User: The target is a helix-turn-helix protein from Bradyrhizobium.

Target sequence: MRPRKPAYTLRLLARNVRERRLRKSWTQYDLADETGLRQALVSQVEAEKANPTLRSLHRIASALGVQVAELLLPQGTVLARGTKPAARGGGKKSTKKAGSPAKSRPR

Starting nanobody, numbered sequentially along the chain: QVQLVESGGGLVQPGGSLRLSCAASGFTISDRVMSWVRQAPGEGFEWVSSITENGNVYDGDSAKGRFTTSRDDAKNTLYLQMSNLQPEDTGVYYCATQGPGSGGGRRASWGQGTQVTVSS

Predicted starting complex, target first:
């Protein structure tokens, strides 16, 4: 019933990007480096001040291992989806190491 | 040689409190995002909290209202003050960071962990 205002969407984006970045223990510079975006854009997104392009959102989502839609919805929103496409890579590039928590990385 | 050493775990009763420490060496903790993560028996890793370079703290759902993350830059030490502990808080608690790795990438560093056991 109530339409979502742009400021609310930008706030959701900022919170989702920040939390998922912090779950990786990444600085804003780390996210910028991984996405190929300027650090200033990452900072402005997290400050609720940027209106990033769809292409920039896809780069951020890819770096964080999520879909763009997950960045634009409240956390905990259930999406009807199967396994992640990257996870279907089978036994390929996954670099996780069994048995060593010091080498494990959260996604 | 980044090293992280967690301590302060132990056995407590439900409702009890513990303060975990993470002594860091080989880098300055205020230059990085530092995180607490935990792993319950047979579970995956759960993000507990992070503190940014600027000292801002962000909590996961498990930490909100009960756990306080802080650091002492002079001692290069990260802290997790836990209160009102419950059996579901049982697990191994790790501090973690991401920093420059050999070969130009980023490398996660974790300590050995400290066991927290909340017995009913």
């Amino acid at each position: 019933m109530r339409p979502r205002k742009p400021a609310y969407t930008l706030r959701l984006l900022a919170r989702n990007v920040r939390e998922r970045r912090l779950r990786k223990s990444w600085t804003q510079y780390d996210l910028a480096d991984e996405t190929g975006l300027r650090q200033a854009l990452v900072s402005q997104v997290e400050a609720e001040k940027a209106n990033p392009t769809l292409r920039s959102l896809h780069r951020i989502a890819s770096a964080l291992g999520v879909q763009v839609a997950e960045l634009l919805l409240p956390q905990g929103t259930v999406l009807a989806r199967g396994t992640k496409p990257a996870a279907r890579g089978g036994g390929k590039k996954s670099t996780k190491k069994a048995g060593s928590p010091a080498k494990s990385r959260p996604r | 040689q980044v090293q992280l050493v967690e301590s302060g775990g132990g056995l407590v009763q439900p409702g009890g409190s513990l303060r975990l420490s993470c002594a860091a060496s080989g880098f300055t903790i205020s230059d990085r995002v530092m995180s607490w993560v935990r792993q319950a028996p047979g579970e995956g890793f759960e993000w507990v909290s992070s503190i940014t370079e600027n000292g801002n703290v962000y909590d996961g759902d498990s930490a909100k209202g009960r756990f306080t993350t802080s650091r002492d830059d002079a001692k290069n030490t990260l802290y997790l003050q836990m209160s009102n502990l419950q059996p579901e808080d049982t697990g191994v608690y790790y501090c973690a960071t991401q920093g420059p790795g050999s070969g130009g990438g980023r490398r996660a560093s974790w300590g050995q962990g400290t066991q927290v056991t909340v017995s009913s």

Advisor: All structures and binding outcomes here are computed predictions, not measurements.

User: Would the V33L variant hurt the binder's grip on the target?

Advisor: Yes, it is predicted to weaken binding greatly. The binder's V33, in CDR1, rests against target L22, S25, W26 and T27. With leucine there is no reliable binding pose, which suggests that a longer side chain fits poorly, even a hydrophobic one. The starting design remains the reference, the best so far.

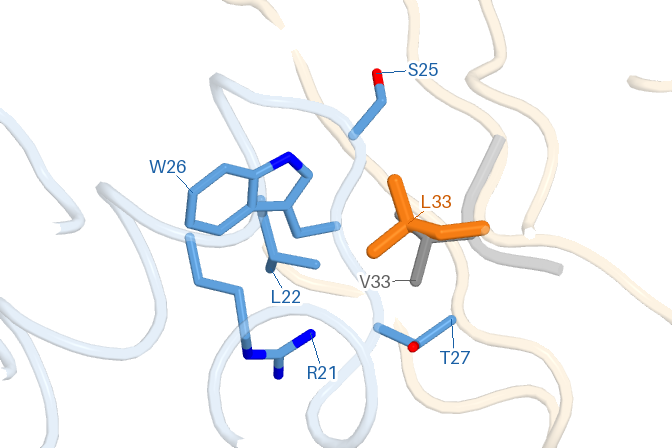
V33L beside target L22, S25, W26 and T27, with the old side chain gray, the new one orange and target residues blue. These views use one predicted model apiece and draw its polar contacts as dashes; the text follows the consensus of the predictions, so the two can differ.

User: If V33N/T97Y/Q98Y/A108D went into the binder, would the complex be more or less stable?

Advisor: Less stable, as modelled, so the reference stands. Binder N33 hydrogen-bonds to the target's W26 backbone but keeps only S25 of valine's packing partners. In CDR3, Y98 reaches target D30 but gives up glutamine's bond to the K24 backbone, while Y97 and D108 only graze the target. The pose shifts, and binder E53 and R106 lose packing too. The lost contacts may outweigh the new ones.

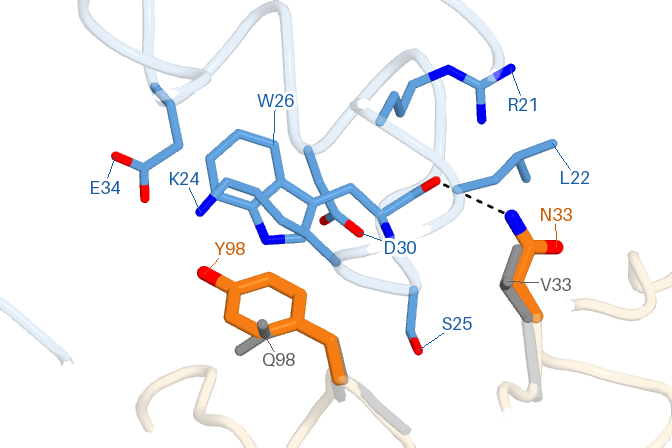
V33N and Q98Y near target L22, S25, W26 and D30, with the old binder laid onto the new pose.

User: Does A96H leave the target bound more firmly than the reference does?

Advisor: Yes, more firmly in the prediction. The CDR3 alanine hardly reaches target S25, whereas histidine hydrogen-bonds to it through both backbone and side chain. The pose shifts and binder Q98 loses its bond to the target's K24 backbone, apparently a worthwhile trade. A96H is carried forward.

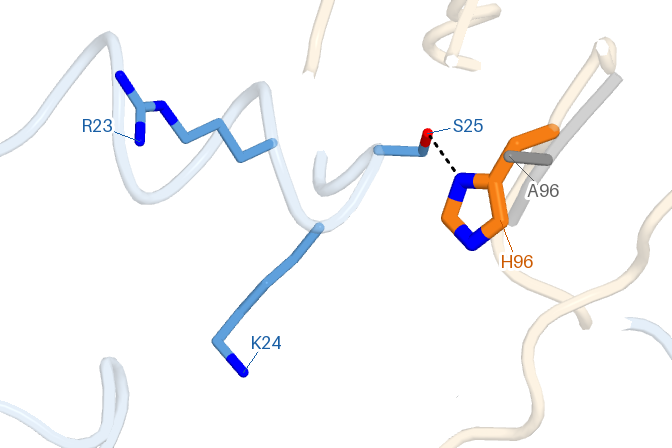
A96H beside target R23, K24 and S25.

User: Would R32H/Q98G/G101R/A108S loosen the binder's hold?

Advisor: No, it is expected to improve it, and this variant becomes the reference. In a shifted pose, G98 replaces glutamine's packing against target S25 and W26 with a backbone-to-backbone hydrogen bond to S25. R101 adds a salt bridge to target D33 where glycine had no steady contact. Binder H32 and S108 touch only lightly. A closer backbone approach and charge pairing are plausible reasons, but no mutation is isolated.

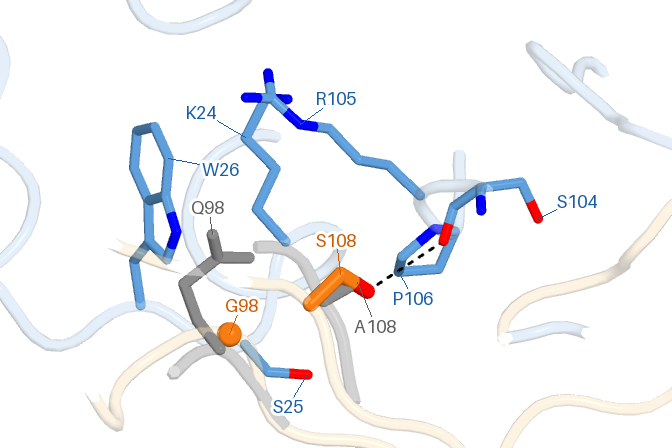
Q98G and A108S near target K24 to W26 and S104 to P106, with the old binder laid onto the new pose.

User: With S50D/G98S, would the complex be more or less stable?

Advisor: Far less stable by prediction, with no dependable pose, so neither mutation is kept. In the reference, S50 of CDR2 lies against target L22 and hydrogen-bonds to its backbone, while G98 bonds to the S25 backbone. Aspartate may fail to replace serine's hydrogen-donating hydroxyl, and a side chain at 98 may crowd the paired backbones.

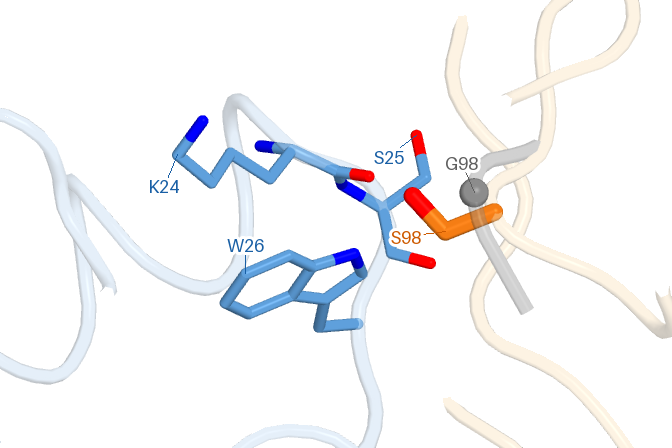
G98S near target K24, S25 and W26, with the variant laid onto the earlier pose.

User: Is the target held more firmly with E53R/G99R?

Advisor: No, predicted binding is much weaker, and the reference is unchanged. E53 in CDR2 leans on target T27, and G99 in CDR3 skims S25, W26 and D30. With two arginines, no convincing pose emerges. Their bulk, or their charge near a helix already rich in arginine, could be responsible.

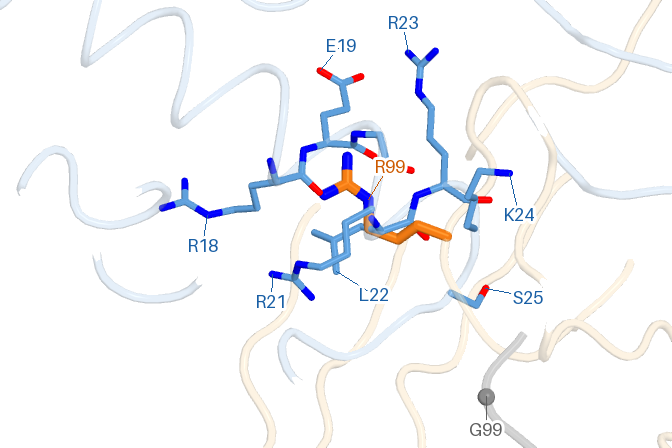
G99R near target R18 through S25, with the variant laid onto the earlier pose.

User: Would H96A hurt the binder's grip?

Advisor: Yes, modelled binding weakens sharply. Binder H96 packs against target K24 and hydrogen-bonds to S25, and restoring alanine leaves no reliable pose. As the only mutation here, it shows how much the reference depends on histidine, which stays.

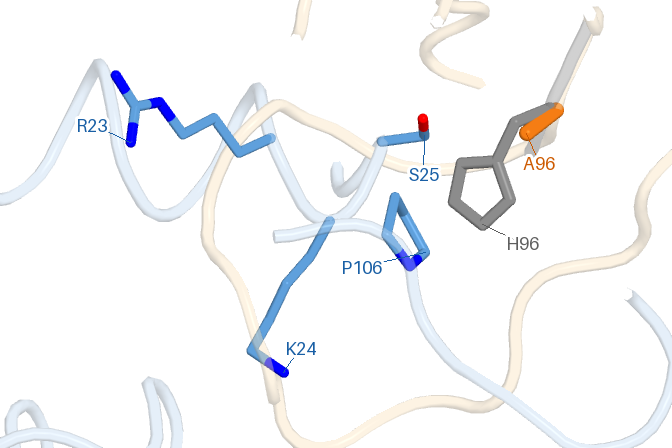
H96A near target R23, K24 and S25, with the variant laid onto the earlier pose.

User: If V33N/E53Q/T97Q/G98Y went in, would stability rise or fall?

Advisor: Predicted stability falls steeply, and the variant is set aside. It alters the binder's V33 and E53 packing around target T27, the light touch of T97, and G98, whose backbone pairs with target S25. A polar residue at 33 and a large ring at 98 are both suspects, but without a trustworthy pose the cause is unclear.

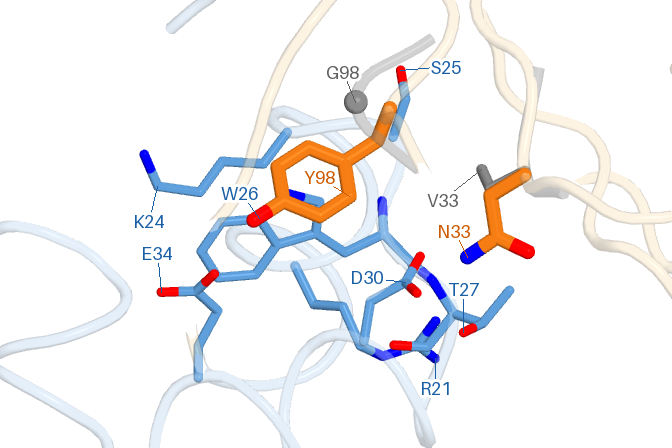
G98Y and V33N near target K24 through T27, with the variant laid onto the earlier pose.

User: Does I29F/D31K bind the target more firmly than the reference?

Advisor: Yes, more firmly as computed, and both CDR1 mutations are carried forward. Position 29 has no steady target contact before or after, and position 31 only brushes target T27 either way. Elsewhere, binder G99 gains a backbone-to-backbone hydrogen bond with target S25. The mutated residues' own contacts do not explain the gain, which may be indirect.

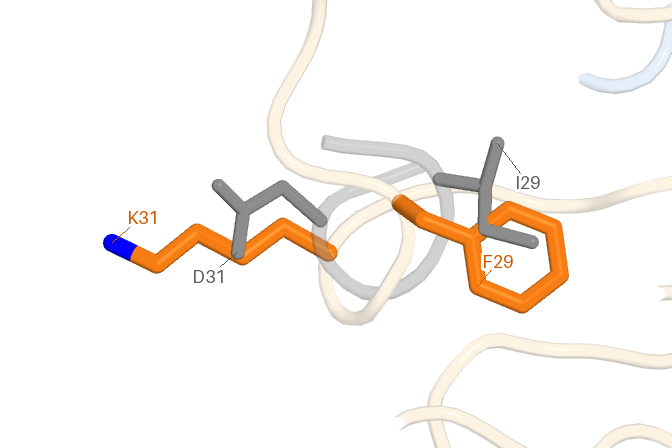
D31K and I29F, with no target residue close enough to be drawn.

User: Would V33R/Y58R/T97I/G98F weaken the binder's hold?

Advisor: Yes, severely in the prediction, with no credible pose, so the reference stays. Arginines replace both V33 and the CDR2 residue Y58, which lies against target R18 and L22. Phenylalanine replaces G98, whose backbone now bonds to target K24, S25 and W26, while T97 has little contact to lose. Charge around the hydrophobic L22 and bulk at 98 could each do harm.

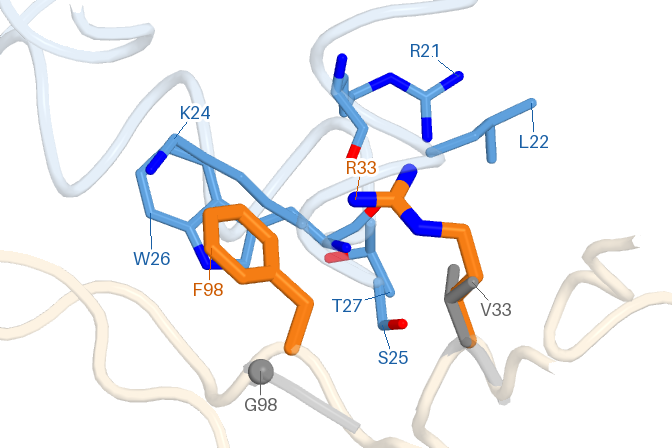
V33R and G98F near target L22 and K24 through T27, with the variant laid onto the earlier pose.

User: Would F29I/H96A/R101G/S102R make the complex more or less stable?

Advisor: Much less stable, as modelled, and it is not kept. Binder A96 loses histidine's hold on target K24 and S25, G101 loses the salt bridge to D33, and position 29 stays out of contact. The pose shifts, costing backbone bonds from binder G98 and G99 and the packing of framework F45 against target K103. A new salt bridge from R102 to target D30 evidently cannot compensate.

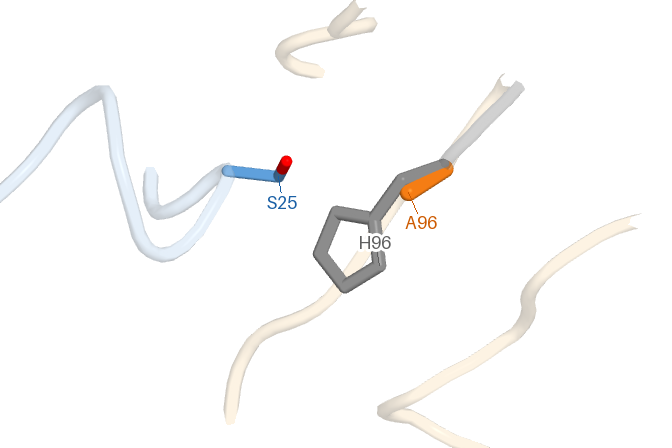
H96A beside target S25, with the old binder laid onto the new pose.

User: Does E53N/G99Y leave the target more firmly bound?

Advisor: No, less firmly by prediction, so the reference holds. The shorter N53 only grazes target T27, and Y99 trades glycine's backbone bond with S25 for faint contact with W26 and D30. In the shifted pose, binder G98 also loses its bond to target W26. Tyrosine may keep the loop from lying close, though the loss at 53 could matter too.

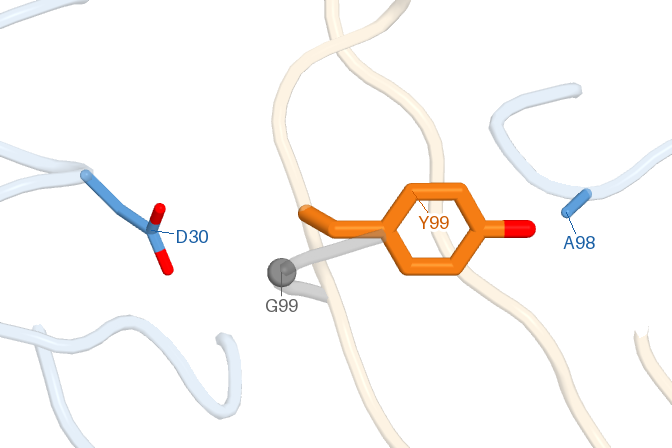
G99Y near target D30 and A98, with the old binder laid onto the new pose.

User: Would H32R/N54D/N56S/H96A hurt the grip?

Advisor: Yes, binding is expected to weaken, and the reference is retained. As the pose shifts, binder R32 gains a salt bridge to target D30, and S108 bonds to the K24 backbone. Positions 54 and 56 in CDR2 still make no steady contact. However, A96 loses histidine's bonds to target S25, G98 and G99 lose backbone bonds, and R106 stops packing against target E34. The new contacts may cushion the loss of histidine without making up for it.

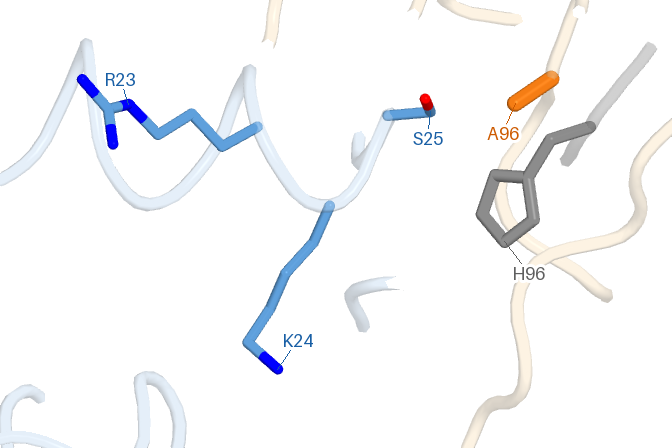
H96A beside target R23, K24 and S25.

User: If V33Q went into the binder, would the complex be more or less stable?

Advisor: Far less stable in the prediction, so valine stays. Its packing against target L22, S25, W26 and T27 gives way to no dependable pose. Since polar glutamine and hydrophobic leucine each fail alone, the site probably needs valine's compact shape.

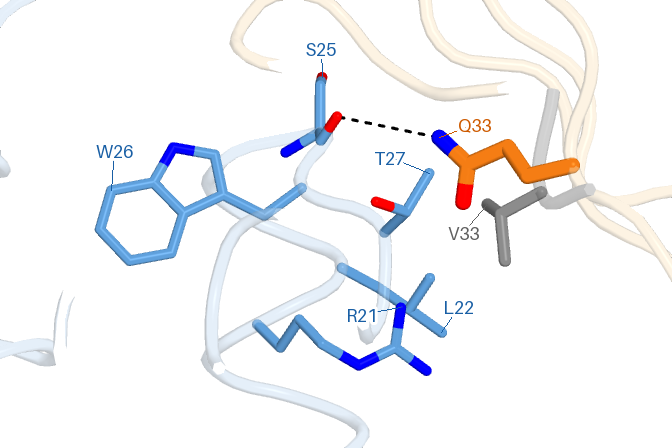
V33Q beside target L22, S25, W26 and T27.

User: Does S50R hold the target more firmly than the reference?

Advisor: No, far less firmly as computed, and serine is kept. Binder S50 sits close enough to target L22 to bond with its backbone, and arginine yields no reliable pose. It is probably too large, and its charge may be unwelcome near target R23.

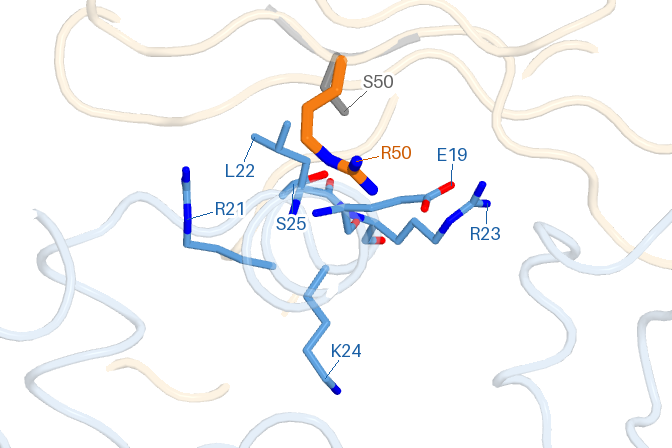
S50R near target E19, L22 and R23, with the variant laid onto the earlier pose.

User: Would S35L/G98M loosen the binder's grip?

Advisor: Yes, predicted binding drops greatly, so neither mutation is adopted. S35 in CDR1 hydrogen-bonds to target S25 and the L22 backbone, whereas leucine only packs against R23 and S25. M98 likewise swaps glycine's backbone bonds for packing against target S25 and W26. The pose shifts, bringing binder T52 against target L22 but costing H96 its K24 contact and G99 its S25 bond. Hydrophobic bulk seems a poor substitute for these hydrogen bonds.

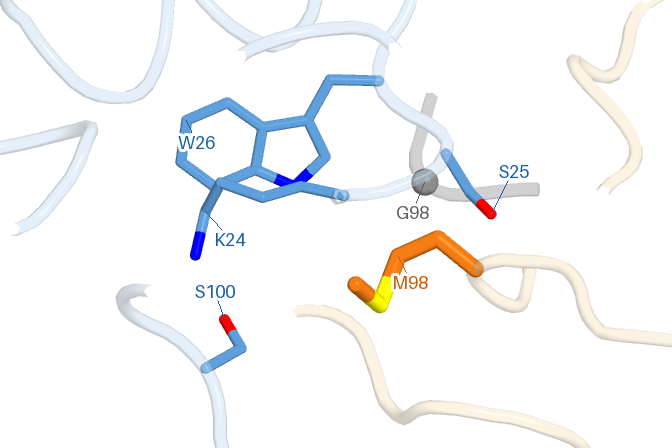
G98M beside target K24, S25 and W26.

User: With H96M/T97N/G98D/R101K, would the complex gain or lose stability?

Advisor: It is predicted to lose a great deal, and the reference stands. The binder adopts a different pose, with M96 against target L22 and T27, and D98 forming a salt bridge to R21 and a bond to the Q28 backbone. Binder N97 and K101 make only glancing contact. These positions no longer bond to target S25 or D33, and the new arrangement appears unable to replace that.

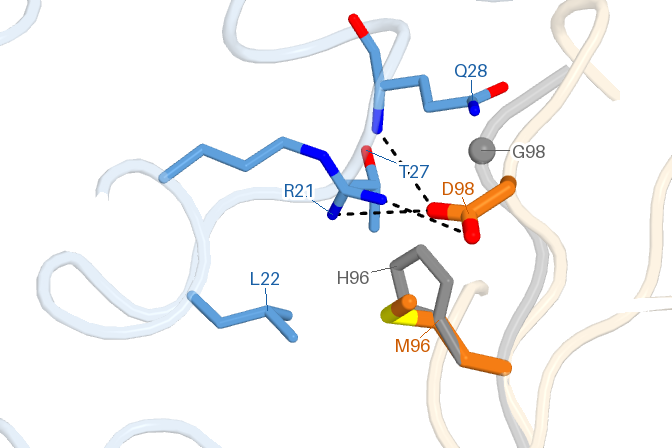
G98D and H96M near target R21, L22, T27 and Q28, with the old binder laid onto the new pose.

User: Which design is best overall, and what does this target want from a binder?

Advisor: The best carries I29F/D31K/R32H/A96H/Q98G/G101R/A108S. It is predicted to bind far better than the start, with a confidently modelled interface.

Final sequence: QVQLVESGGGLVQPGGSLRLSCAASGFTFSKHVMSWVRQAPGEGFEWVSSITENGNVYDGDSAKGRFTTSRDDAKNTLYLQMSNLQPEDTGVYYCHTGGPRSGGGRRSSWGQGTQVTVSS

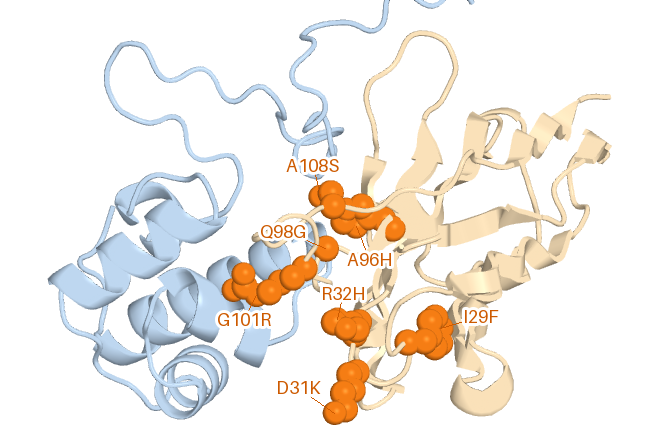
The whole final complex, with the target pale blue, the binder pale orange and side chains that differ from the start as orange spheres.

The predictions favor a close, hydrogen-bonded fit around target S25, where a helix gives way to a loop. Histidine at binder position 96 has the clearest support. Glycines at 98 and 99 bond to the target's backbone, and small serines at 35 and 50 bond to the backbone of target L22. Compact V33 packs against target L22 and S25 through T27.

Around this core, binder Y58 meets target R18 and L22, E53 meets T27, and the framework aromatics W47 and F45 meet R23 and K103. Binder arginines 101 and 106 pair with the acidic patch of target D30, D33 and E34. None of these outer positions is tested alone.

The predictions disfavor longer or polar side chains at 33, charge at 50 and loss of H96. Variants with bulk at 35, 98 or 99 also fare worse, though always alongside other mutations, and extra salt bridges do not rescue a binder that gives up its hydrogen bonds around target S25.